The target is a DinB family protein from Paenibacillus.

Target sequence: MLFLRRSRDRWPILERLPEEHMAWKPHEKSMTVGGLATHLINLLNWQIAIFQYPEFDLSTEPQRRDALERRVLEEFDANVDKLEKLITECDEKTLGEEWTLRHGDHIILRQPRAIAFRTFGLSHMIHHRAQLGVYLRLLDIPVPGFYGPSADEETQ

Starting nanobody, numbered sequentially rather than by an antibody scheme: EVQLQASGGGLVQPGGSLRLSCAASGITDGITFMSWYRQAPGKQREVVATIFSDGSLQYQDSVEGRFTISRDMAKNTVYLQMNSLKPEDTAVYFCNAFELRRDFELYWGQGTQVTVSS

In silico complex, binder last:
């Protein structure tokens, strides 16, 4: 439940993203601010796919394109709400069911939903949220708390 | 982030050949597969050929035997050798790459136009 409940309408760190710094990156080999934000949007869509479908075929270009075209902030908030509902309604039987990621006939990964969600979706989002927090620090932009108040979240 | 640069398109007569290149830059050690897609006017983008990290290959039925996908690991570049080209191969060709372990990221390159006409 990191920020999902409080970010029901919005994920707070995404509201702090500076439009004037979208191309900024801390190193030539790093993602830009805009690239990392787009990446977080894409990861959220992947987590929804893990809960919503028994499989996903990466060779199906329209599904990938739809995710990219919906990476605006409003789309992110709607998808956060959708993921919260899927998690809340998911039972132990459904979490134990196999989820398959493939490209055509080639199986990329096949494992229980719980493992796919924990290993590839949730931990990746948490990792990149922490990266974005570091980016905001380097840009001297206030950083929201992730597990408690940050240094910038004084008594409000 | 991985960035992809596709090149090598052009105008060619039926029966001719072209070689497309897709150069990947950035951190690429987690790429699970790279693919070529094509999109003809008014049609959906479709997968043409894929090379997986384990070396296995997949081809669309209509190009199997005529197209060959290959990889140069030293240059992080994937090639599509297109032989015996037909007018129905006319399309914008795109490459993509997928990284499973980094973040389920699917990266797209800019398209390169292939035109096959008499």
């Amino acid at each position: 439940m990191l920020f999902l409940r409080r970010s029901r309408d919005r994920w707070p760190i995404l509201e702090r993203l500076p439009e004037e710094h979208m191309a900024w990156k801390p190193h030539e080999k790093s993602m830009t601010v805009g690239g990392l934000a787009t990446h977080l949007i894409n990861l959220l869509n992947w987590q929804i796919a893990i809960f919503q479908y028994p499989e996903f075929d990466l060779s199906t270009e329209p599904q990938r394109r739809d995710a990219l075209e919906r990476r605006v902030l409003e789309e992110f908030d709607a998808n956060v709400d959708k993921l919260e509902k899927l998690i809340t309604e998911c039972d132990e039987k459904t979490l134990g069911e196999e989820w398959t990621l493939r490209h055509g006939d080639h199986i990329i990964l096949r494992q229980p939903r719980a493992i796919a969600f924990r290993t590839f979706g949730l931990s990746h989002m948490i990792h990149h949220r922490a990266q974005l927090g570091v980016y905001l620090r380097l840009l001297d932009i206030p950083v929201p708390g992730f597990y408690g108040p940050s240094a910038d979240e004084e008594t409000q | 982030e991985v960035q992809l640069q596709a090149s090598g398109g052009g105008l060619v007569q039926p029966g001719g050949s072209l070689r497309l290149s897709c150069a990947a830059s950035g951190i690429t050690d987690g790429i699970t597969f790279m693919s070529w897609y094509r999109q003809a006017p008014g049609k959906q983008r479709e997968v043409v050929a894929t090379i997986f990290s384990d070396g296995s290959l997949q081809y669309q039925d209509s190009v199997e035997g005529r197209f060959t996908i290959s990889r140069d690991m030293a240059k992080n570049t994937v090639y599509l050798q297109m032989n015996s080209l037909k007018p129905e191969d006319t399309a914008v060709y795109f490459c993509n790459a997928f990284e499973l372990r980094r973040d389920f990221e699917l990266y797209w390159g800019q398209g390169t136009q292939v035109t096959v006409s008499s």

Every structure here is modelled, and every verdict on binding is a prediction drawn from those models, not a measurement.

Q: Should Phe33→Ile + Arg102→Tyr go into affinity maturation?

A: No; predicted binding falls sharply. In the starting nanobody, the first parent sequence, Phe33 of CDR1 rests against target Leu58, His103 and Ile108, while Arg102 of CDR3 has no steady partner. The variant cannot be placed reliably. Losing the ring is a plausible cause, but this step does not separate the mutations.

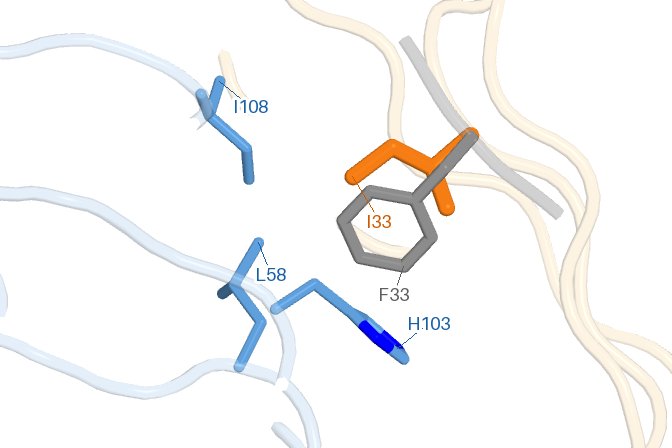
Phe33→Ile near target Leu58, His103 and Ile108, with the old side chain gray, the new one orange and target residues blue. The close-ups each come from a single predicted structure, whose polar contacts are dashed; the text follows the consensus of the predictions, so the two can differ.

Q: Does Ser35→Gln improve binding, or is it a liability?

A: It is predicted to be a severe liability. Ser35 in CDR1 hydrogen-bonds to target His103, and with glutamine no convincing complex forms. Glutamine can hydrogen-bond too, but is probably too long for this spot.

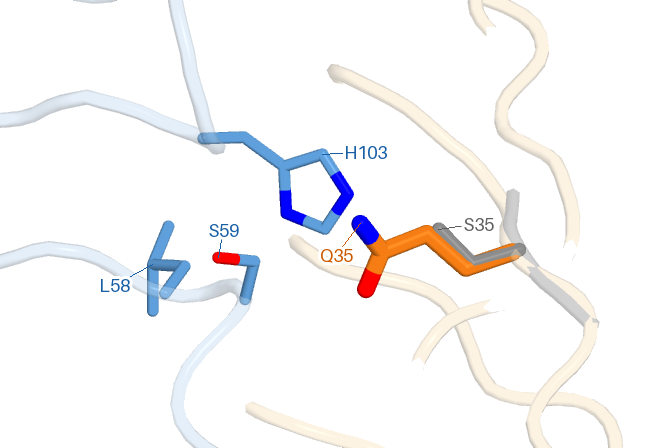
Ser35→Gln, overlaid on the parent's pose, beside target Leu58, Ser59 and His103.

Q: Is Phe98→Ser positive, negative or null for affinity?

A: Negative, the model suggests. Phe98 in CDR3 lies against target Leu58, Leu101 and Ile108, and the serine variant's placement is uncertain. A small polar side chain presumably leaves this hydrophobic patch uncovered.

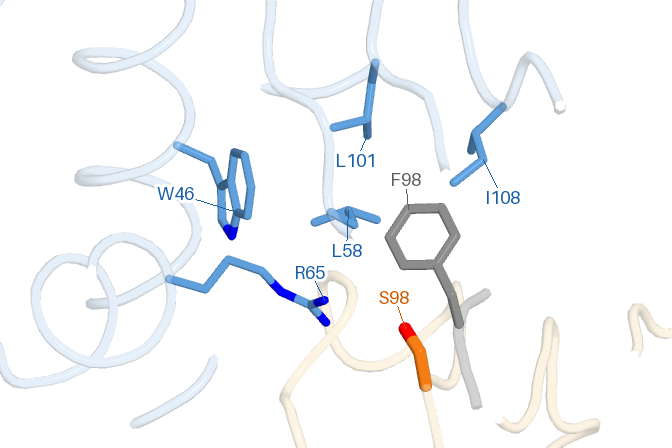
Phe98→Ser with target Trp46, Leu58, Arg65, Leu101 and Ile108.

Q: Is the interaction likely to be reinforced by Glu105→Thr?

A: No, it is predicted to stay about as it is. Glu105 in CDR3 leans on target His39, hydrogen-bonds to His39 and Asn42, and forms a salt bridge with Arg64. Threonine only grazes His39. Those polar bonds apparently bring little net gain, perhaps because they barely repay stripping water from a carboxylate. The parent sequence stays.

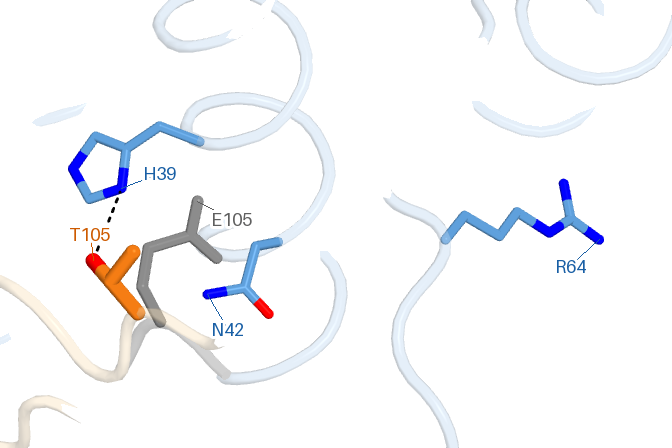
Glu105→Thr with target His39, Asn42 and Arg64.

Q: Would you keep the Ser56→Leu variant or drop it?

A: Drop it; modelled binding suffers. Ser56 in CDR2 just brushes target His106, whereas leucine packs against it. The added contact does not explain the decline.

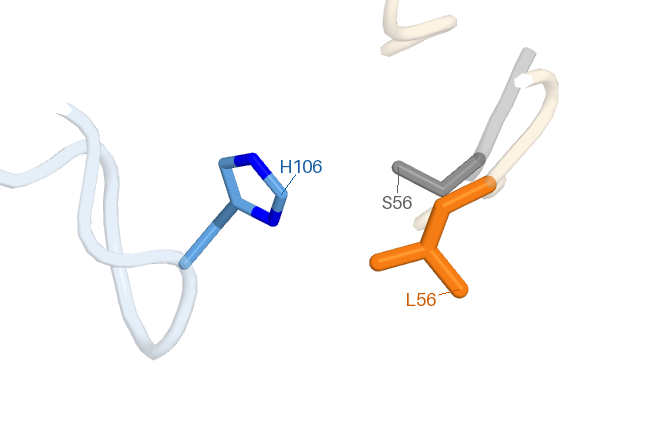
Ser56→Leu beside target His106.

Q: Is the Phe52→Thr variant a stronger binder than the parent sequence?

A: No, it is predicted to be much weaker. Phe52 in CDR2 sits against His103 and His106 on the target's strands. With threonine there is no dependable pose, probably because a short branched side chain cannot replace the ring's broad face.

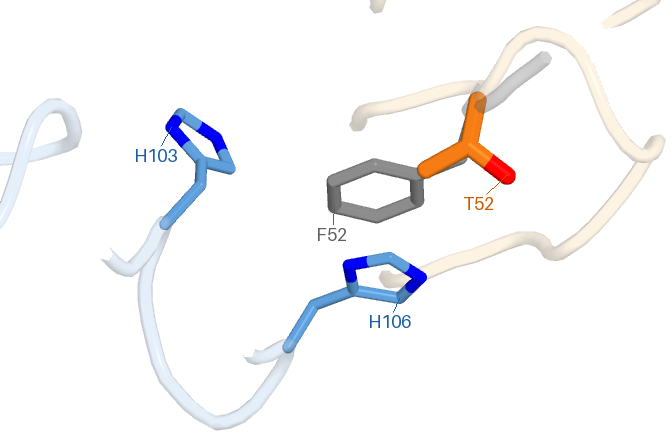
Phe52→Thr, overlaid on the parent's pose, with target His103 and His106.

Q: Should Phe52→Ser go into affinity maturation?

A: No; it seems to undermine predicted binding badly. Serine offers target His103 and His106 even less surface than threonine, and the complex is again unresolved. A hydroxyl alone appears to be no substitute for the ring.

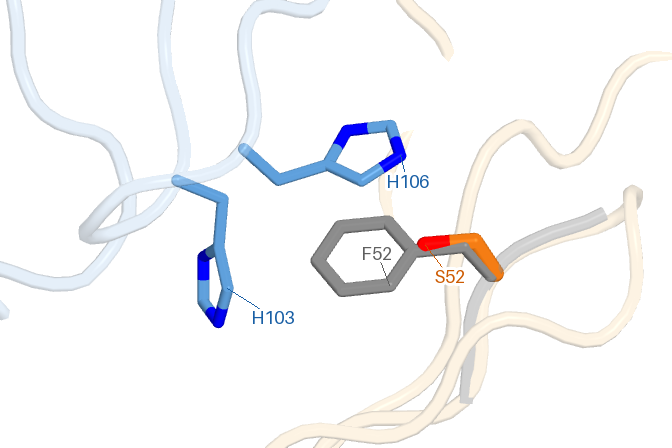
Phe52→Ser, overlaid on the parent's pose, with target His103 and His106.

Q: Does Glu105→Met help or hinder binding?

A: It improves predicted binding. Methionine gives up glutamate's hydrogen bonds and salt bridge, but packs against target Met31 as well as His39, and nanobody Phe104 gains contact with target Thr119. Since the shorter threonine was neutral, the benefit probably comes from nonpolar reach rather than just removing the charge. This variant becomes the parent sequence.

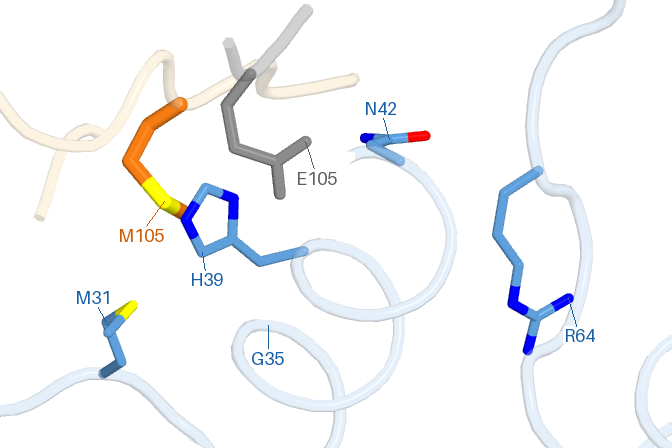
Glu105→Met with target Met31, Gly35, His39, Asn42 and Arg64.

Q: Would you rate Phe52→His + Met105→Tyr as positive, negative or null?

A: Strongly negative, by prediction. The parent's Phe52 contacts target His103 and His106, and its Met105 contacts Met31 and His39; the variant finds no reliable placement. Histidine is smaller and more polar than phenylalanine, and tyrosine is bulkier and stiffer than methionine. Either could be responsible.

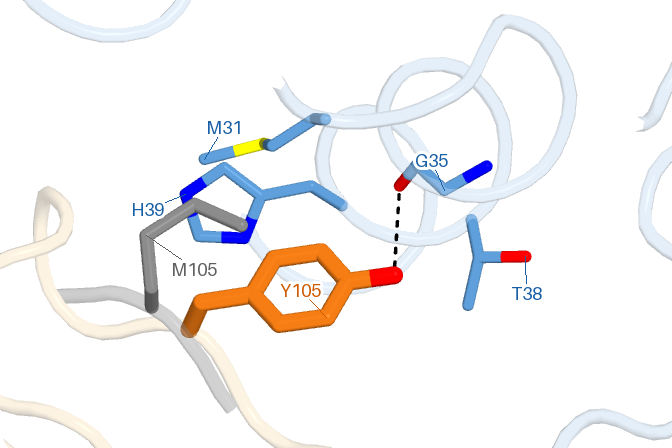
Met105→Tyr with target Met31, Gly35, Thr38 and His39.

Q: Is Asp54→Lys + Phe98→Leu likely to reinforce the interaction?

A: No, the model has it greatly undermined. In the parent sequence, Asp54 of CDR2 hydrogen-bonds to target His106, and Phe98 meets target Trp46 and Leu58. No trustworthy pose emerges once the charge is reversed and the ring removed, and the two effects cannot be told apart.

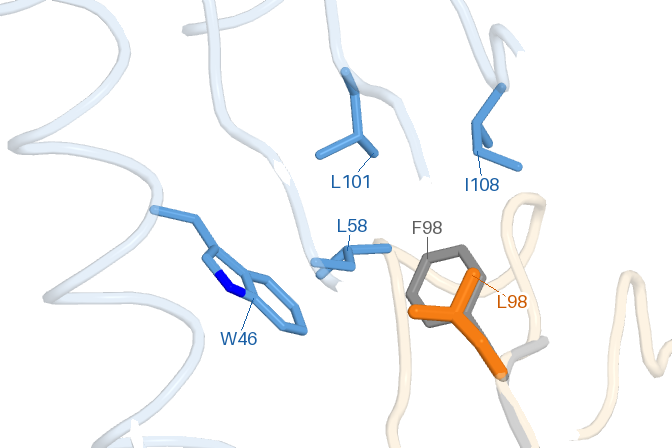
Phe98→Leu, overlaid on the parent's pose, with target Trp46, Leu58, Leu101 and Ile108.

Q: Would you keep or drop Asp54→Ser + Phe104→Val?

A: Drop it; computed binding weakens. Ser54 loses the hydrogen bond to target His106 and hardly reaches it. In CDR3, Val104 retains target Trp46 and Phe120 but loses Leu109 and Thr119. Nanobody Phe98 and Leu100 gain packing, while framework contacts with target Thr32 and Ser59 are lost. The interface seems to shift, with either mutation a possible cause.

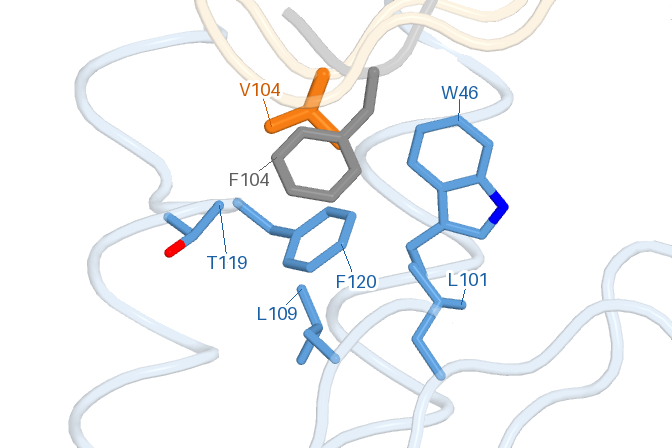
Phe104→Val with target Trp46, Leu101, Leu109, Thr119 and Phe120.

Q: Does the Leu100→Arg variant bind more strongly than the parent sequence?

A: Yes, it is predicted to be stronger. Leu100 in CDR3 simply rests on target Ile108. Arginine keeps that packing and adds a hydrogen bond to Ile108's backbone, so its long stem and polar tip probably both contribute. Elsewhere, nanobody Glu1 and Thr50 gain hydrogen bonds to target Thr32 and His103, respectively, while some packing with target Met31, Leu58 and Thr119 lapses. Arg100 joins Met105 in the parent sequence.

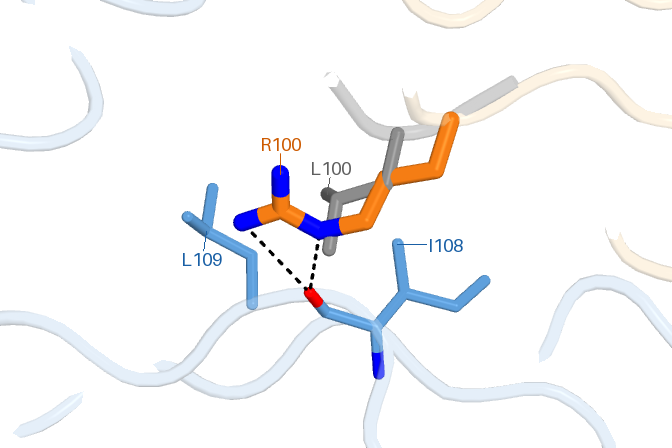
Leu100→Arg with target Ile108 and Leu109.

Q: Should Phe33→Tyr + Phe52→Tyr go into affinity maturation?

A: Yes; the pair seems to boost modelled binding. Tyr33 stays against target His103 but lets go of Ile108. Tyr52 keeps the packing on target His106 and adds hydrogen bonds to the side chain and backbone of His103. Nanobody Tyr37 also takes over from Thr50 in bonding to that histidine. Keeping the rings while adding hydroxyls plausibly suits this polar surface, though neither mutation can be credited alone. Both enter the parent sequence.

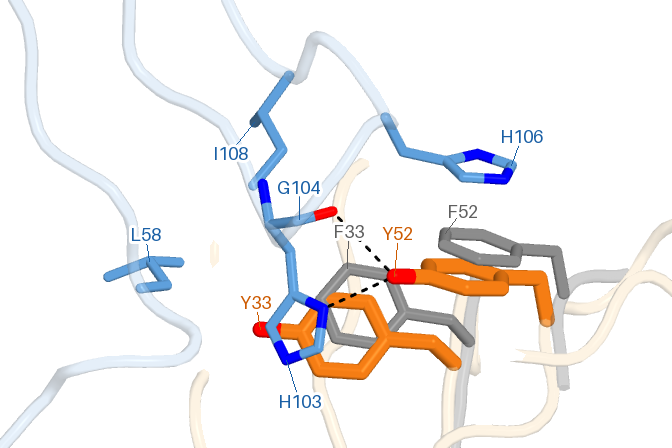
Phe33→Tyr + Phe52→Tyr with target Leu58, His103, Gly104, His106 and Ile108.

Q: Is Tyr52→Trp + Leu106→Pro an improvement or a liability?

A: A major liability, according to the prediction, with no credible pose. Tryptophan lacks the hydroxyl that Tyr52 offers target His103 and needs more room. Proline replaces a CDR3 leucine that lies against target Trp46, and it constrains the backbone. Either change might disrupt the fit.

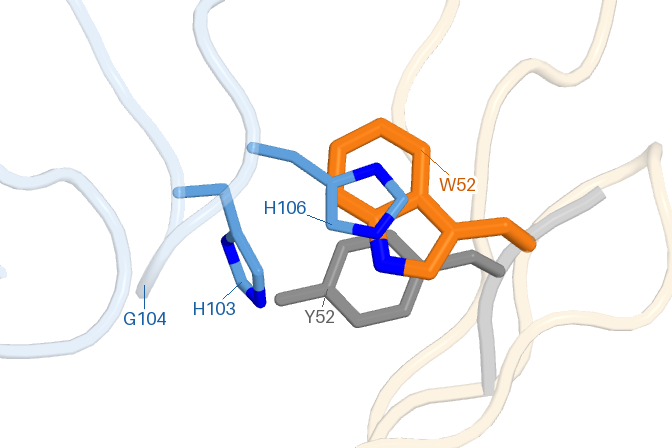
Tyr52→Trp with target His103, Gly104 and His106.

Q: How does Phe104→Ser + Leu106→Phe rate for affinity?

A: Very negative, in the model. The parent's Phe104 now nestles against target Ile108, Phe120 and His124, and its Leu106 against Trp46. The variant cannot be positioned with confidence. Serine may leave a hydrophobic gap, or the new phenylalanine may crowd the target's tryptophan.

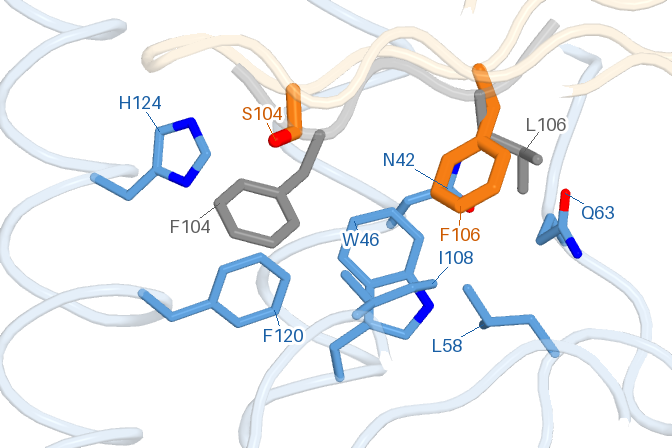
Phe104→Ser + Leu106→Phe with target Asn42, Trp46, Leu58, Gln63, Ile108, Phe120 and His124.

Q: Is the interaction likely to be reinforced by Tyr52→Asp?

A: No, it is expected to be severely undermined, and no stable placement is found. Aspartate can accept hydrogen bonds, but probably cannot both reach target His103 and cover His106 as tyrosine does. Like threonine and serine here, it is short and has no ring.

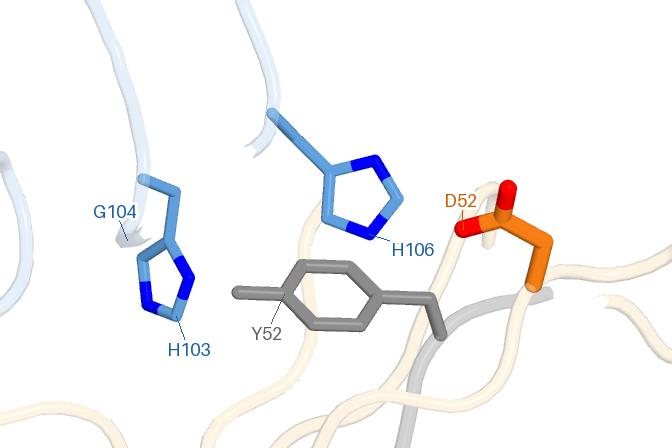
Tyr52→Asp with target His103, Gly104 and His106.

Q: Would you keep the Tyr33→Leu variant or drop it?

A: Drop it; predicted binding suffers greatly. Leucine still touches target His103, but nanobody Ser35 and Tyr37 lose their hydrogen bonds to it, and a new contact between nanobody Asp103 and target His124 does not compensate. The ring at position 33 may hold target His103 in place for its other partners.

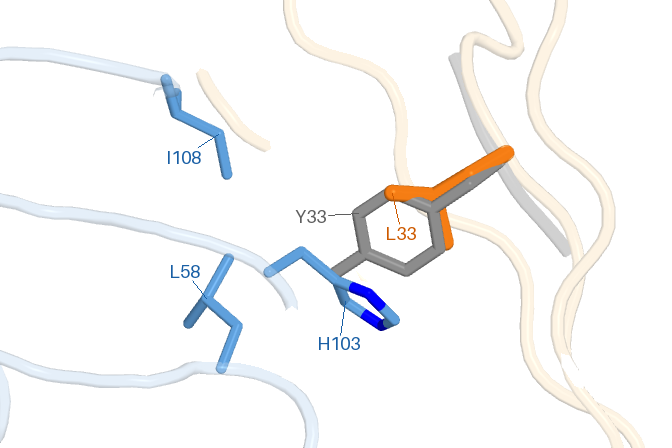
Tyr33→Leu with target Leu58, His103 and Ile108.

The best design carries Phe33→Tyr + Phe52→Tyr + Leu100→Arg + Glu105→Met. Its interface is modelled with confidence, and its predicted binding is far better than the starting nanobody's.

Final sequence: EVQLQASGGGLVQPGGSLRLSCAASGITDGITYMSWYRQAPGKQREVVATIYSDGSLQYQDSVEGRFTISRDMAKNTVYLQMNSLKPEDTAVYFCNAFERRRDFMLYWGQGTQVTVSS

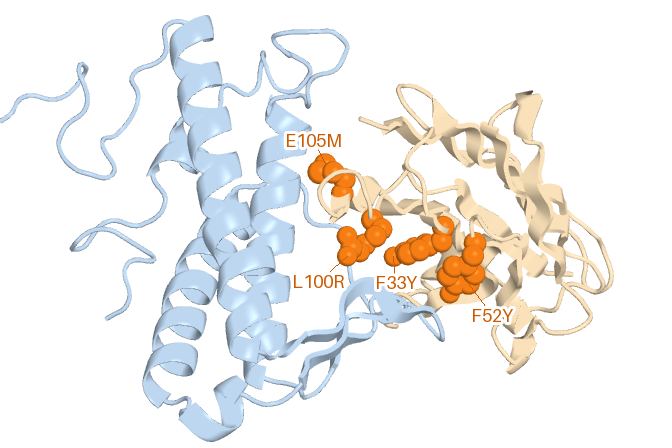
The whole final complex, with the target pale blue, the nanobody pale orange and the side chains that differ from the start as orange spheres.

The predictions favor a binder that surrounds target His103 and His106 with rings and well-placed hydroxyls: tyrosines at nanobody positions 33 and 52, a small serine at 35, and framework Tyr37, which also bonds to the backbone of target Leu58 and Ser59. In CDR3, they favor Phe98 against target Leu58 and Ile108, an arginine at 100 that reaches Ile108's backbone, and a flexible, nonpolar methionine at 105 against target Met31 and His39. Nanobody Phe104, beside target Phe120, and Leu106, on target Trp46, also look worth keeping, though they were changed only in pairs.

The predictions disfavor short polar residues at nanobody positions 52 and 98, leucine at 33 or 56, and glutamine at 35. They also caution against judging by contacts alone: the salt bridge at 105 appears dispensable, and extra packing at 56 comes with weaker modelled binding.